# Side-chain changes in a minibinder against a winged helix-turn-helix domain

The target, a winged helix-turn-helix domain-containing protein from Deinococcus malanensis: MPVPTYDELLEPTVHALQDLGGQATNTEIEQRVIERLSLSEDVVREPHGTTGQTSLAYRLAWARTYLKTSGYLQRVSTGVWQLTPEGLQATTVDPAQVKQMVRN

The starting design, a 90-residue minibinder: QNLAGASPDERRLLRLGRRLYRKALRAARRSEDGPRRTARALTRHYEALERAPPGEVAARADDMVYFVQENVDSDSAVPELFQILEVLGQ

The site centred on a target helix bearing Y58, A61, W62, R64, T65, Y66 and K68, flanked by the target's H48 loop and R75 strand. The binder's third helix laid V65, Y66 and Q69 against this surface, between the acidic D62 and E70. Its fourth helix gathered L81, F82 and L85 around target W62, while binder D73 and D75, near the turn between these helices, paired with target K68.

All structures were modeled and all outcomes computed, so every effect on binding is a prediction, not a measurement. Each variant was compared with the template, the best design up to that point, and every change refers to a binder residue.

## The connecting loop and the surface around target W62

D73->E ranked worse than the starting design. In the binder's connecting loop, aspartate had formed a salt bridge with target K68 and rested against target R75. Glutamate, one methylene longer, formed salt bridges with both. These apparently favorable contacts did not explain the loss, and D73 stayed.

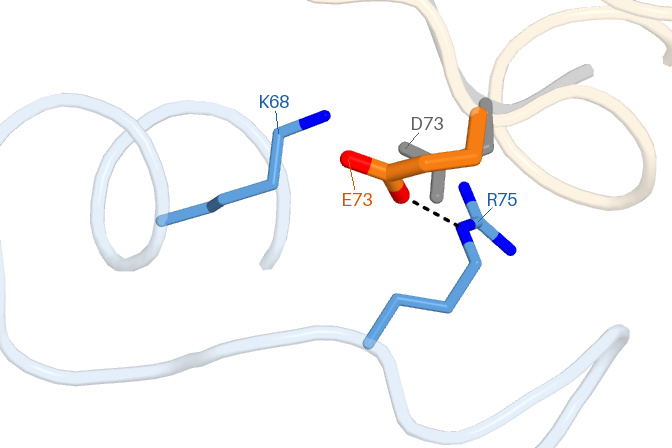
D73->E beside target K68 and R75, with the old side chain in gray, the new one in orange and target residues in blue. In every panel, a dashed line is a polar contact in that particular model; some don't hold up in repeat predictions, and the text doesn't count them.

L85->M was predicted to be tolerated, ranking about level with the template. From the fourth helix, methionine touched target Y6, W62 and Y66 just as leucine had, although binder L81 lost contact with W62. One hydrophobic side chain seemed to stand in for the other, and the template was unchanged.

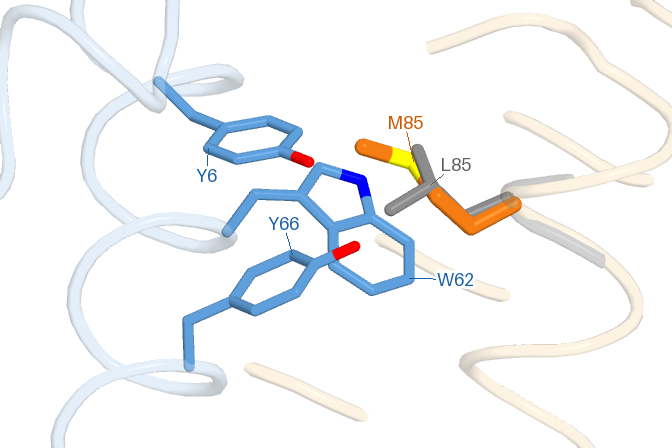
L85->M among target Y6, W62 and Y66.

Q69->L brought a predicted gain. Glutamine in the third helix had lain against target A61 and W62 and hydrogen-bonded to T65. Leucine exchanged that bond for nonpolar contact with T65, keeping the other packing and the backbone hydrogen bond to target R75. Binder E70 also gained contact with target A61. This patch probably suited an aliphatic group better than an amide, which is costly to strip of water. The variant became the template.

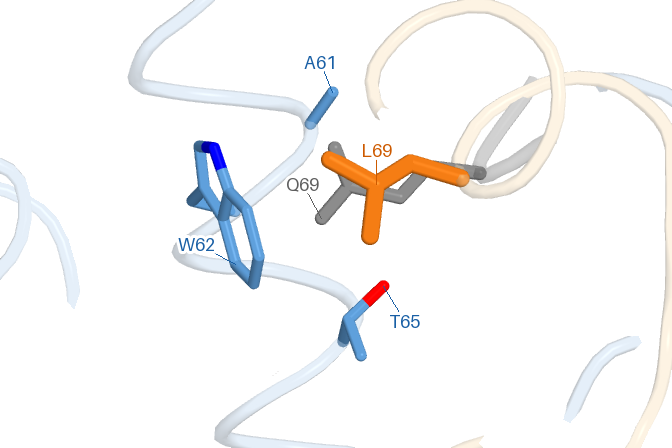
Q69->L with target A61, W62 and T65.

## The third helix along target Y58 and R64

Y66->K was predicted to be severely damaging. The binder's tyrosine had spanned target Q53, Y58 and A61. Lysine still touched Q53 and Y58 and reached the target loop, contacting H48 and hydrogen-bonding to its backbone and to T51. However, neither it nor binder E70 now met target A61. The new polar bonds were apparently a poor exchange for the broad face of a ring.

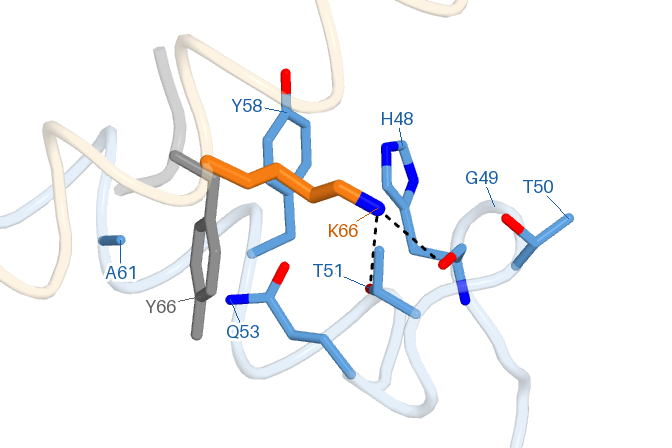
Y66->K with target H48, T51, Q53, Y58 and A61.

D62->S + Y66->L ranked far worse. Binder D62 had hydrogen-bonded to target H48 and Y58, which the shorter serine scarcely reached. Leucine retained contact with target Q53 and Y58, but both it and binder E70 were out of contact with A61. The loss could not be apportioned between the two changes.

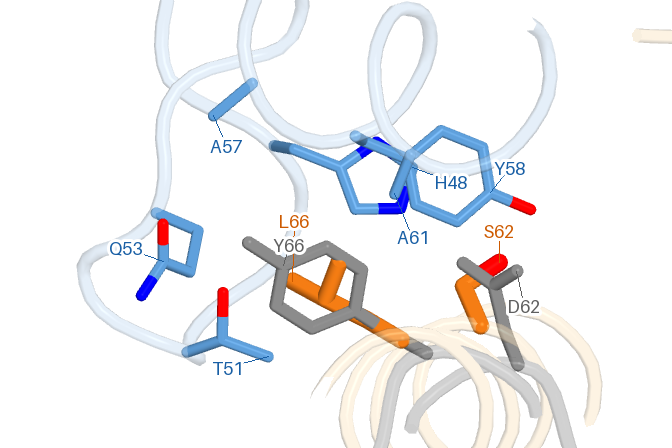
D62->S + Y66->L with target H48, Q53, Y58 and A61.

A large predicted loss followed E70->F. Glutamate had made a salt bridge with target R64, a hydrogen bond to N26 and a backbone hydrogen bond to R75. Phenylalanine kept only the contact with target A61, which binder Y66 now lost. A hydrocarbon ring cannot reproduce the pairing of a carboxylate, and here it may also have disturbed its neighbor.

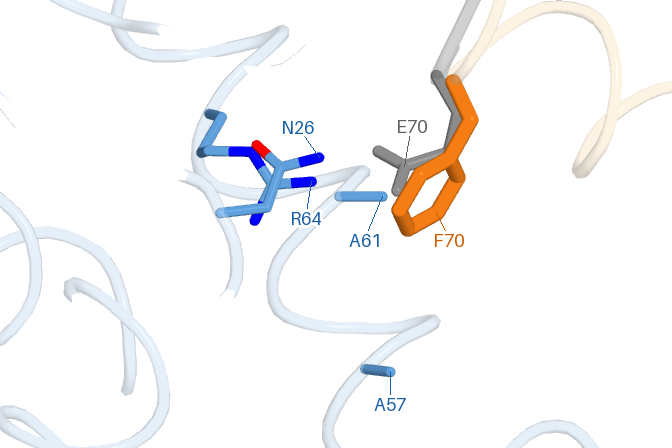
E70->F near target N26, A57, A61 and R64.

Y66->R ranked far worse than the template. Arginine lay against target T51 and Y58 and hydrogen-bonded to Q53, while target A61 lost its contacts with binder positions 66 and 70. As with lysine, a long cationic chain found partners in the target loop but seemed unable to replace the ring on the helix.

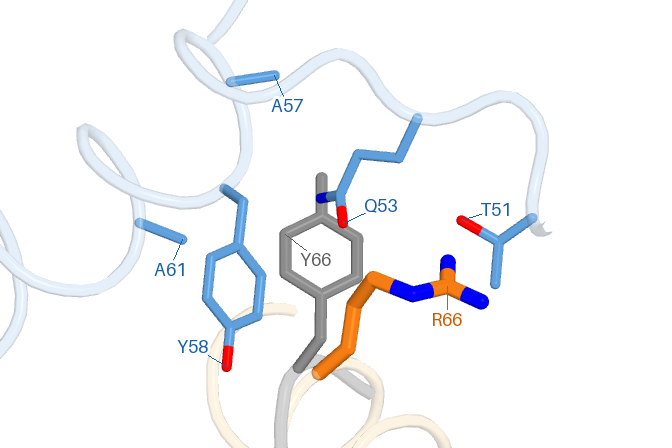
Y66->R with target T51, Q53, Y58 and A61.

## The aromatic patch and its charged border

D75->Y + F82->Q was predicted to be highly damaging. Both changes lay in the fourth helix. Tyrosine touched target T69 but gave up the aspartate's salt bridge to K68. Binder F82 had nestled among target W62, T65, Y66 and V102, of which glutamine retained only Y66. A charge pair and much hydrophobic packing disappeared together, so either or both could have been responsible.

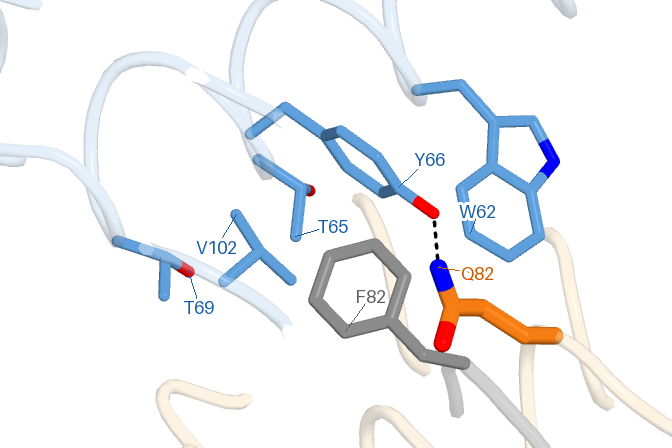
F82->Q among target W62, T65, Y66, T69 and V102.

E70->K gave a predicted loss. The links to target N26, A61 and R64 vanished, and lysine merely grazed target R75, T78 and G79. A positive charge would be expected to avoid R64, although the contacts did not show why this reversal cost less than phenylalanine had.

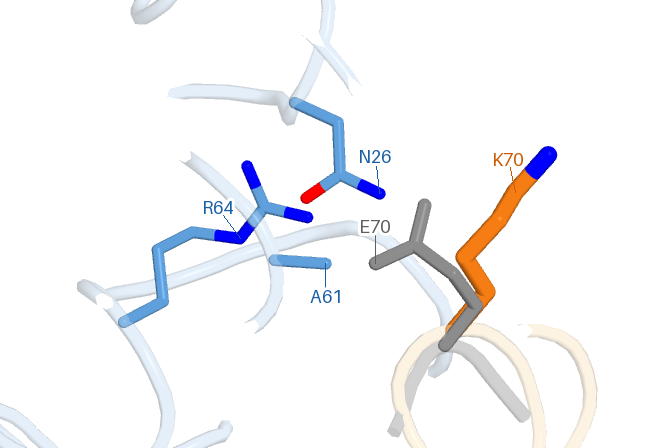
E70->K with target N26, A61 and R64.

With L85->A, the ranking was essentially unchanged, and the template kept leucine. Alanine still touched target W62 but fell short of target Y6 and Y66. Together with the methionine result, this suggested that hydrophobic bulk at binder position 85 contributed little, despite its aromatic surroundings.

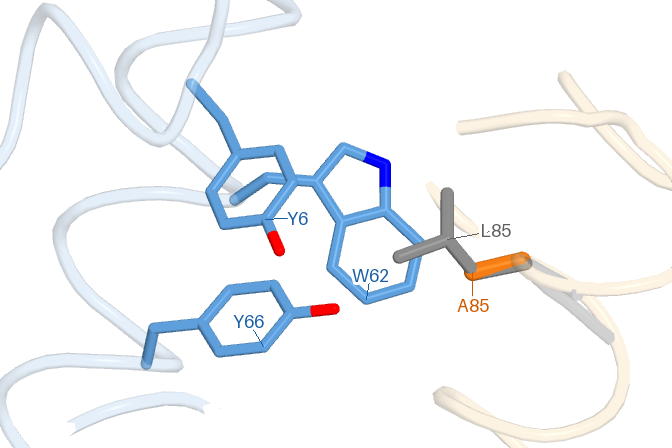
L85->A beside target Y6, W62 and Y66.

## The third helix and the loop beside target R75

Y66->T + E70->Y ranked worse. Threonine made only glancing contact with target Q53 and Y58. The new tyrosine at binder position 70 hydrogen-bonded to target Q53 and the backbone of A57, and it preserved the A61 contact and the backbone bond to R75, but not the links to N26 and R64. It may have partly covered the surface vacated one helical turn away, though neither change was tested alone.

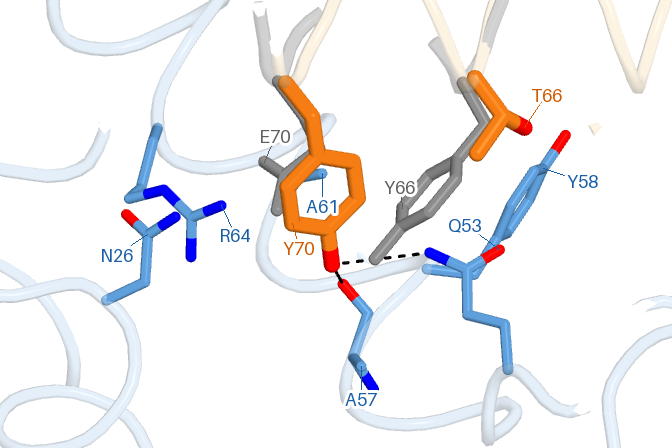
Y66->T + E70->Y with target N26, Q53, A57, Y58, A61 and R64.

Y66->N + V72->D produced a large predicted loss. Asparagine hydrogen-bonded to target Q53 and touched Y58, but target A61 again lost contact with binder positions 66 and 70. In the loop, where valine had only brushed target R75, D72 made a backbone hydrogen bond to it. Its binder neighbor D73, however, lost its hold on both K68 and R75. The missing ring, the adjacent negative charges or both may have been at fault.

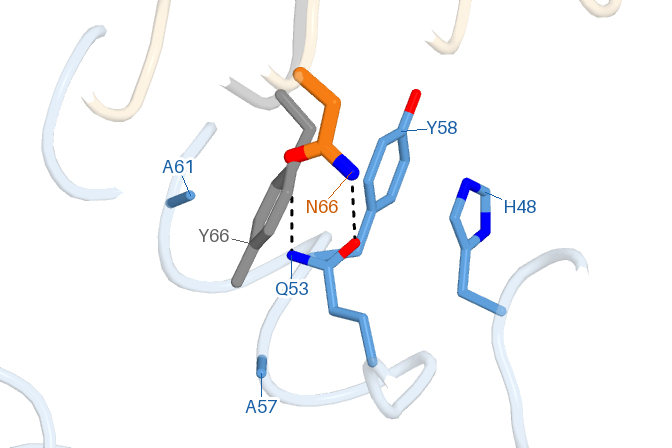
Y66->N with target H48, Q53, Y58 and A61.

D73->S + L81->I was predicted to be strongly damaging. Serine lost the salt bridge to target K68 and hardly reached R75, and the backbone bond from binder E70 to R75 also disappeared. Isoleucine met target W62 as leucine had. The contacts pointed toward the loop change, but a cost from the β-branched isoleucine in a helix could not be excluded.

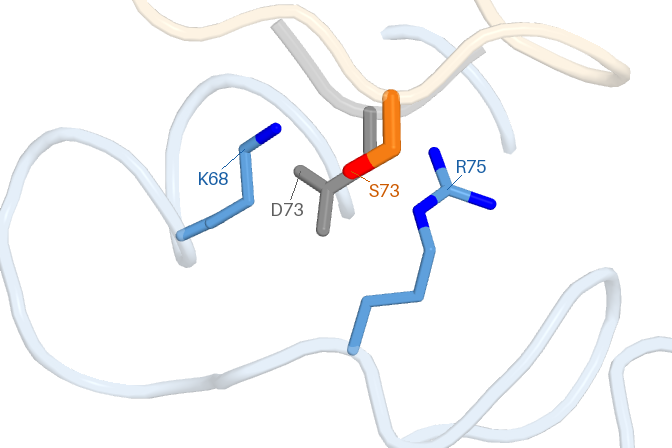
D73->S beside target K68 and R75.

L69->E ranked far worse. Glutamate gained a salt bridge with target R64 and a hydrogen bond to T65, but lost leucine's contact with W62. Binder E70 lost its contacts with target A61 and R75, and binder L85 parted from target Y6. Burying a charge next to the already acidic E70 probably cost more than the new bonds returned.

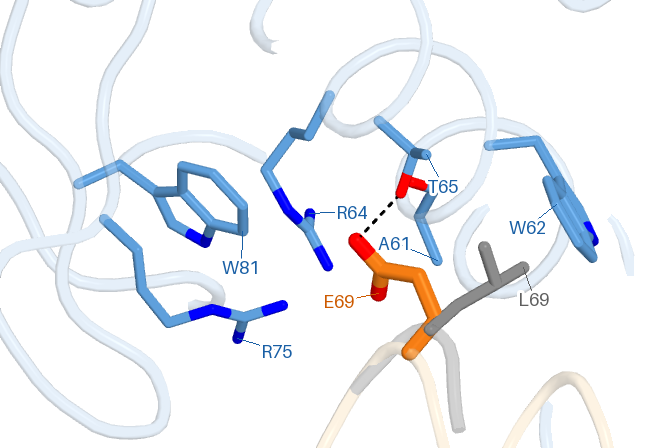
L69->E with target A61, W62, R64, T65 and R75.

Y66->V was predicted to be damaging. Valine reached target Y58 but neither Q53 nor A61, and binder E70 also slipped away from A61. The loss was smaller than with lysine or arginine, suggesting that a small nonpolar group was less disruptive here than a positive charge, while still covering too little surface.

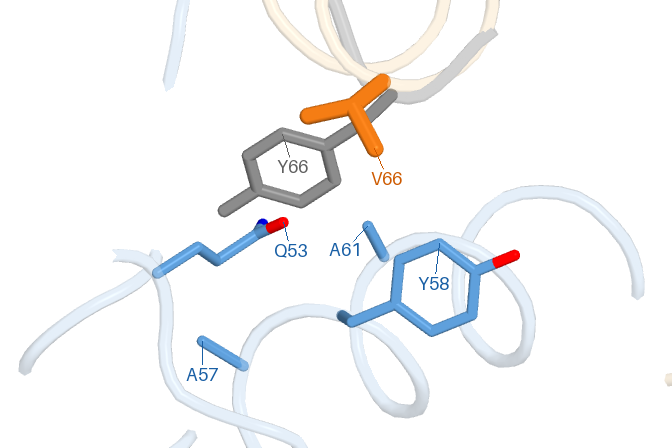
Y66->V with target Q53, A57, Y58 and A61.

For L69->H, the predicted loss was large. Leucine had fitted against target A61, W62 and T65, whereas the histidine variant could not be placed reliably on the target. A rigid polar ring may have suited this patch poorly, but there were no dependable contacts with which to check that idea.

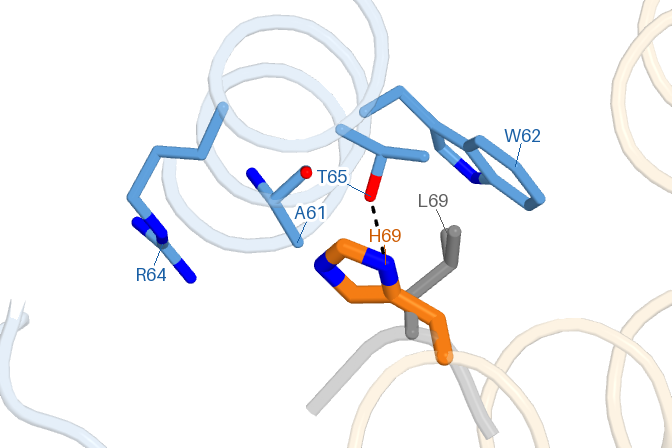
L69->H with target A61, W62, R64 and T65.

D73->F ranked far worse. The ring leaned on target T65 and K68, replacing the aspartate's salt bridge to K68 and its contact with R75. Binder E70 lost contact with target A61 as well. Since glutamate had also fallen short, this loop position appeared to favor both a negative charge and a short side chain.

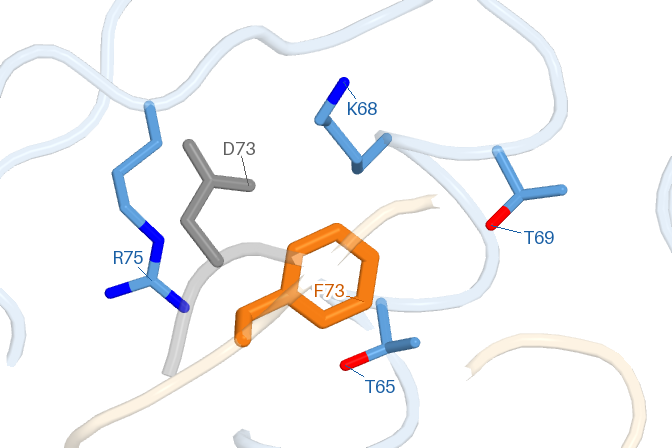
D73->F with target T65, K68, T69 and R75.

## The rim near target T78, R103 and T51

D33->E + L85->Q gave a large predicted gain. In a binder loop, D33 had only just reached target T78; the longer glutamate settled against it and hydrogen-bonded to its side chain and backbone. Glutamine at position 85 gave up target Y6, stayed against W62 and Y66, and added hydrogen bonds to target Y66 and R103. Both changes plausibly helped by reaching polar groups at the rim, but their separate shares were unknown. Both were carried into the new template.

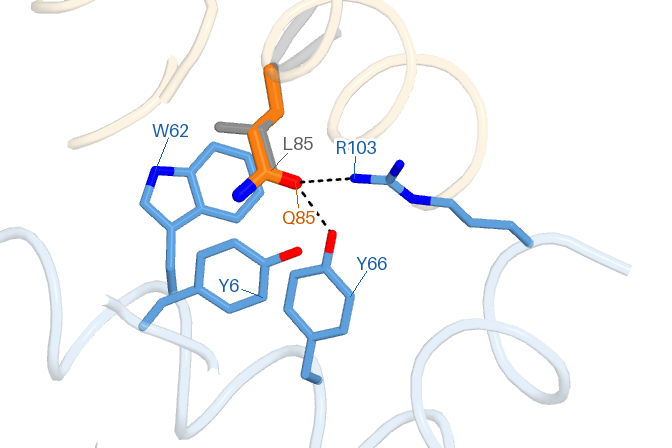
L85->Q with target Y6, W62, Y66 and R103.

D63->Y + Q85->I ranked far worse than that template. In the third helix, tyrosine rested on target T51, where aspartate had only skimmed T50 and T51. Isoleucine touched target W62 alone, losing the packing against target Y66 and the hydrogen bonds to Y66 and R103. This was consistent with a useful role for the glutamine, although the tyrosine may have carried a cost of its own.

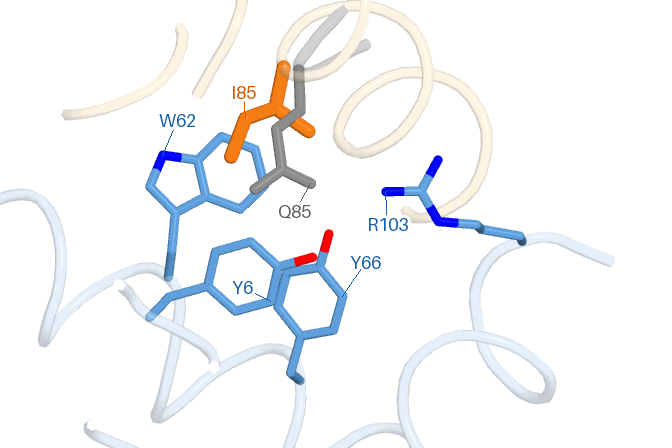
Q85->I with target Y6, W62, Y66 and R103.

## The interface as a whole

The best design carried D33->E + Q69->L + L85->Q and ranked far better than the start. Its interface was modeled with confidence and also included a contact between the binder's terminal Q90 and target Y58.

Its sequence: QNLAGASPDERRLLRLGRRLYRKALRAARRSEEGPRRTARALTRHYEALERAPPGEVAARADDMVYFVLENVDSDSAVPELFQIQEVLGQ

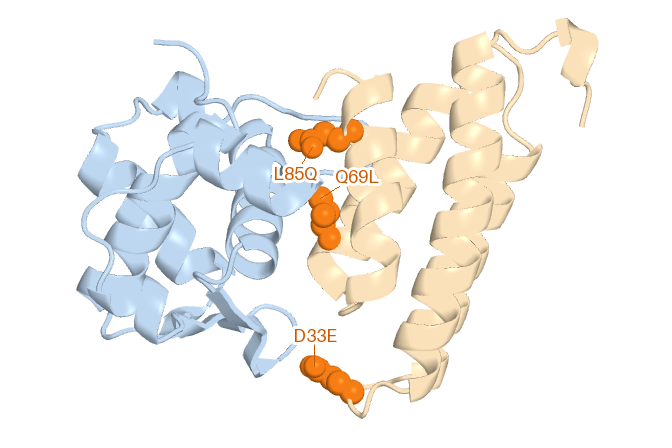
The final complex, with the target in pale blue, the binder in pale orange and the side chains from D33->E + Q69->L + L85->Q as orange spheres.

The predictions favored a nonpolar center over target Y58, A61, W62 and T65. Leucine was the best residue tried at binder position 69, and tyrosine outranked every replacement at position 66, though no other aromatic was tried there. Binder V65, L81 and F82 completed the cover over target W62, but their individual contributions were not isolated.

Around this center, the predictions favored acidic side chains of suitable length, most clearly binder E70 facing target N26 and R64, and binder D73 facing target K68. Paired changes also supported keeping binder D62 against target H48 and Y58, and binder D75 against K68. At the rim, the favored combination was binder E33 and Q85, hydrogen-bonding to target T78, Y66 and R103; hydrophobic bulk at position 85 offered no evident advantage.

The predictions argued against cationic or small side chains at binder position 66, glutamate or histidine at 69, and aromatic rings in place of the acids at 70 and 73. They also disfavored reversing the charge at 70, or gaining a polar bond at the expense of the central packing.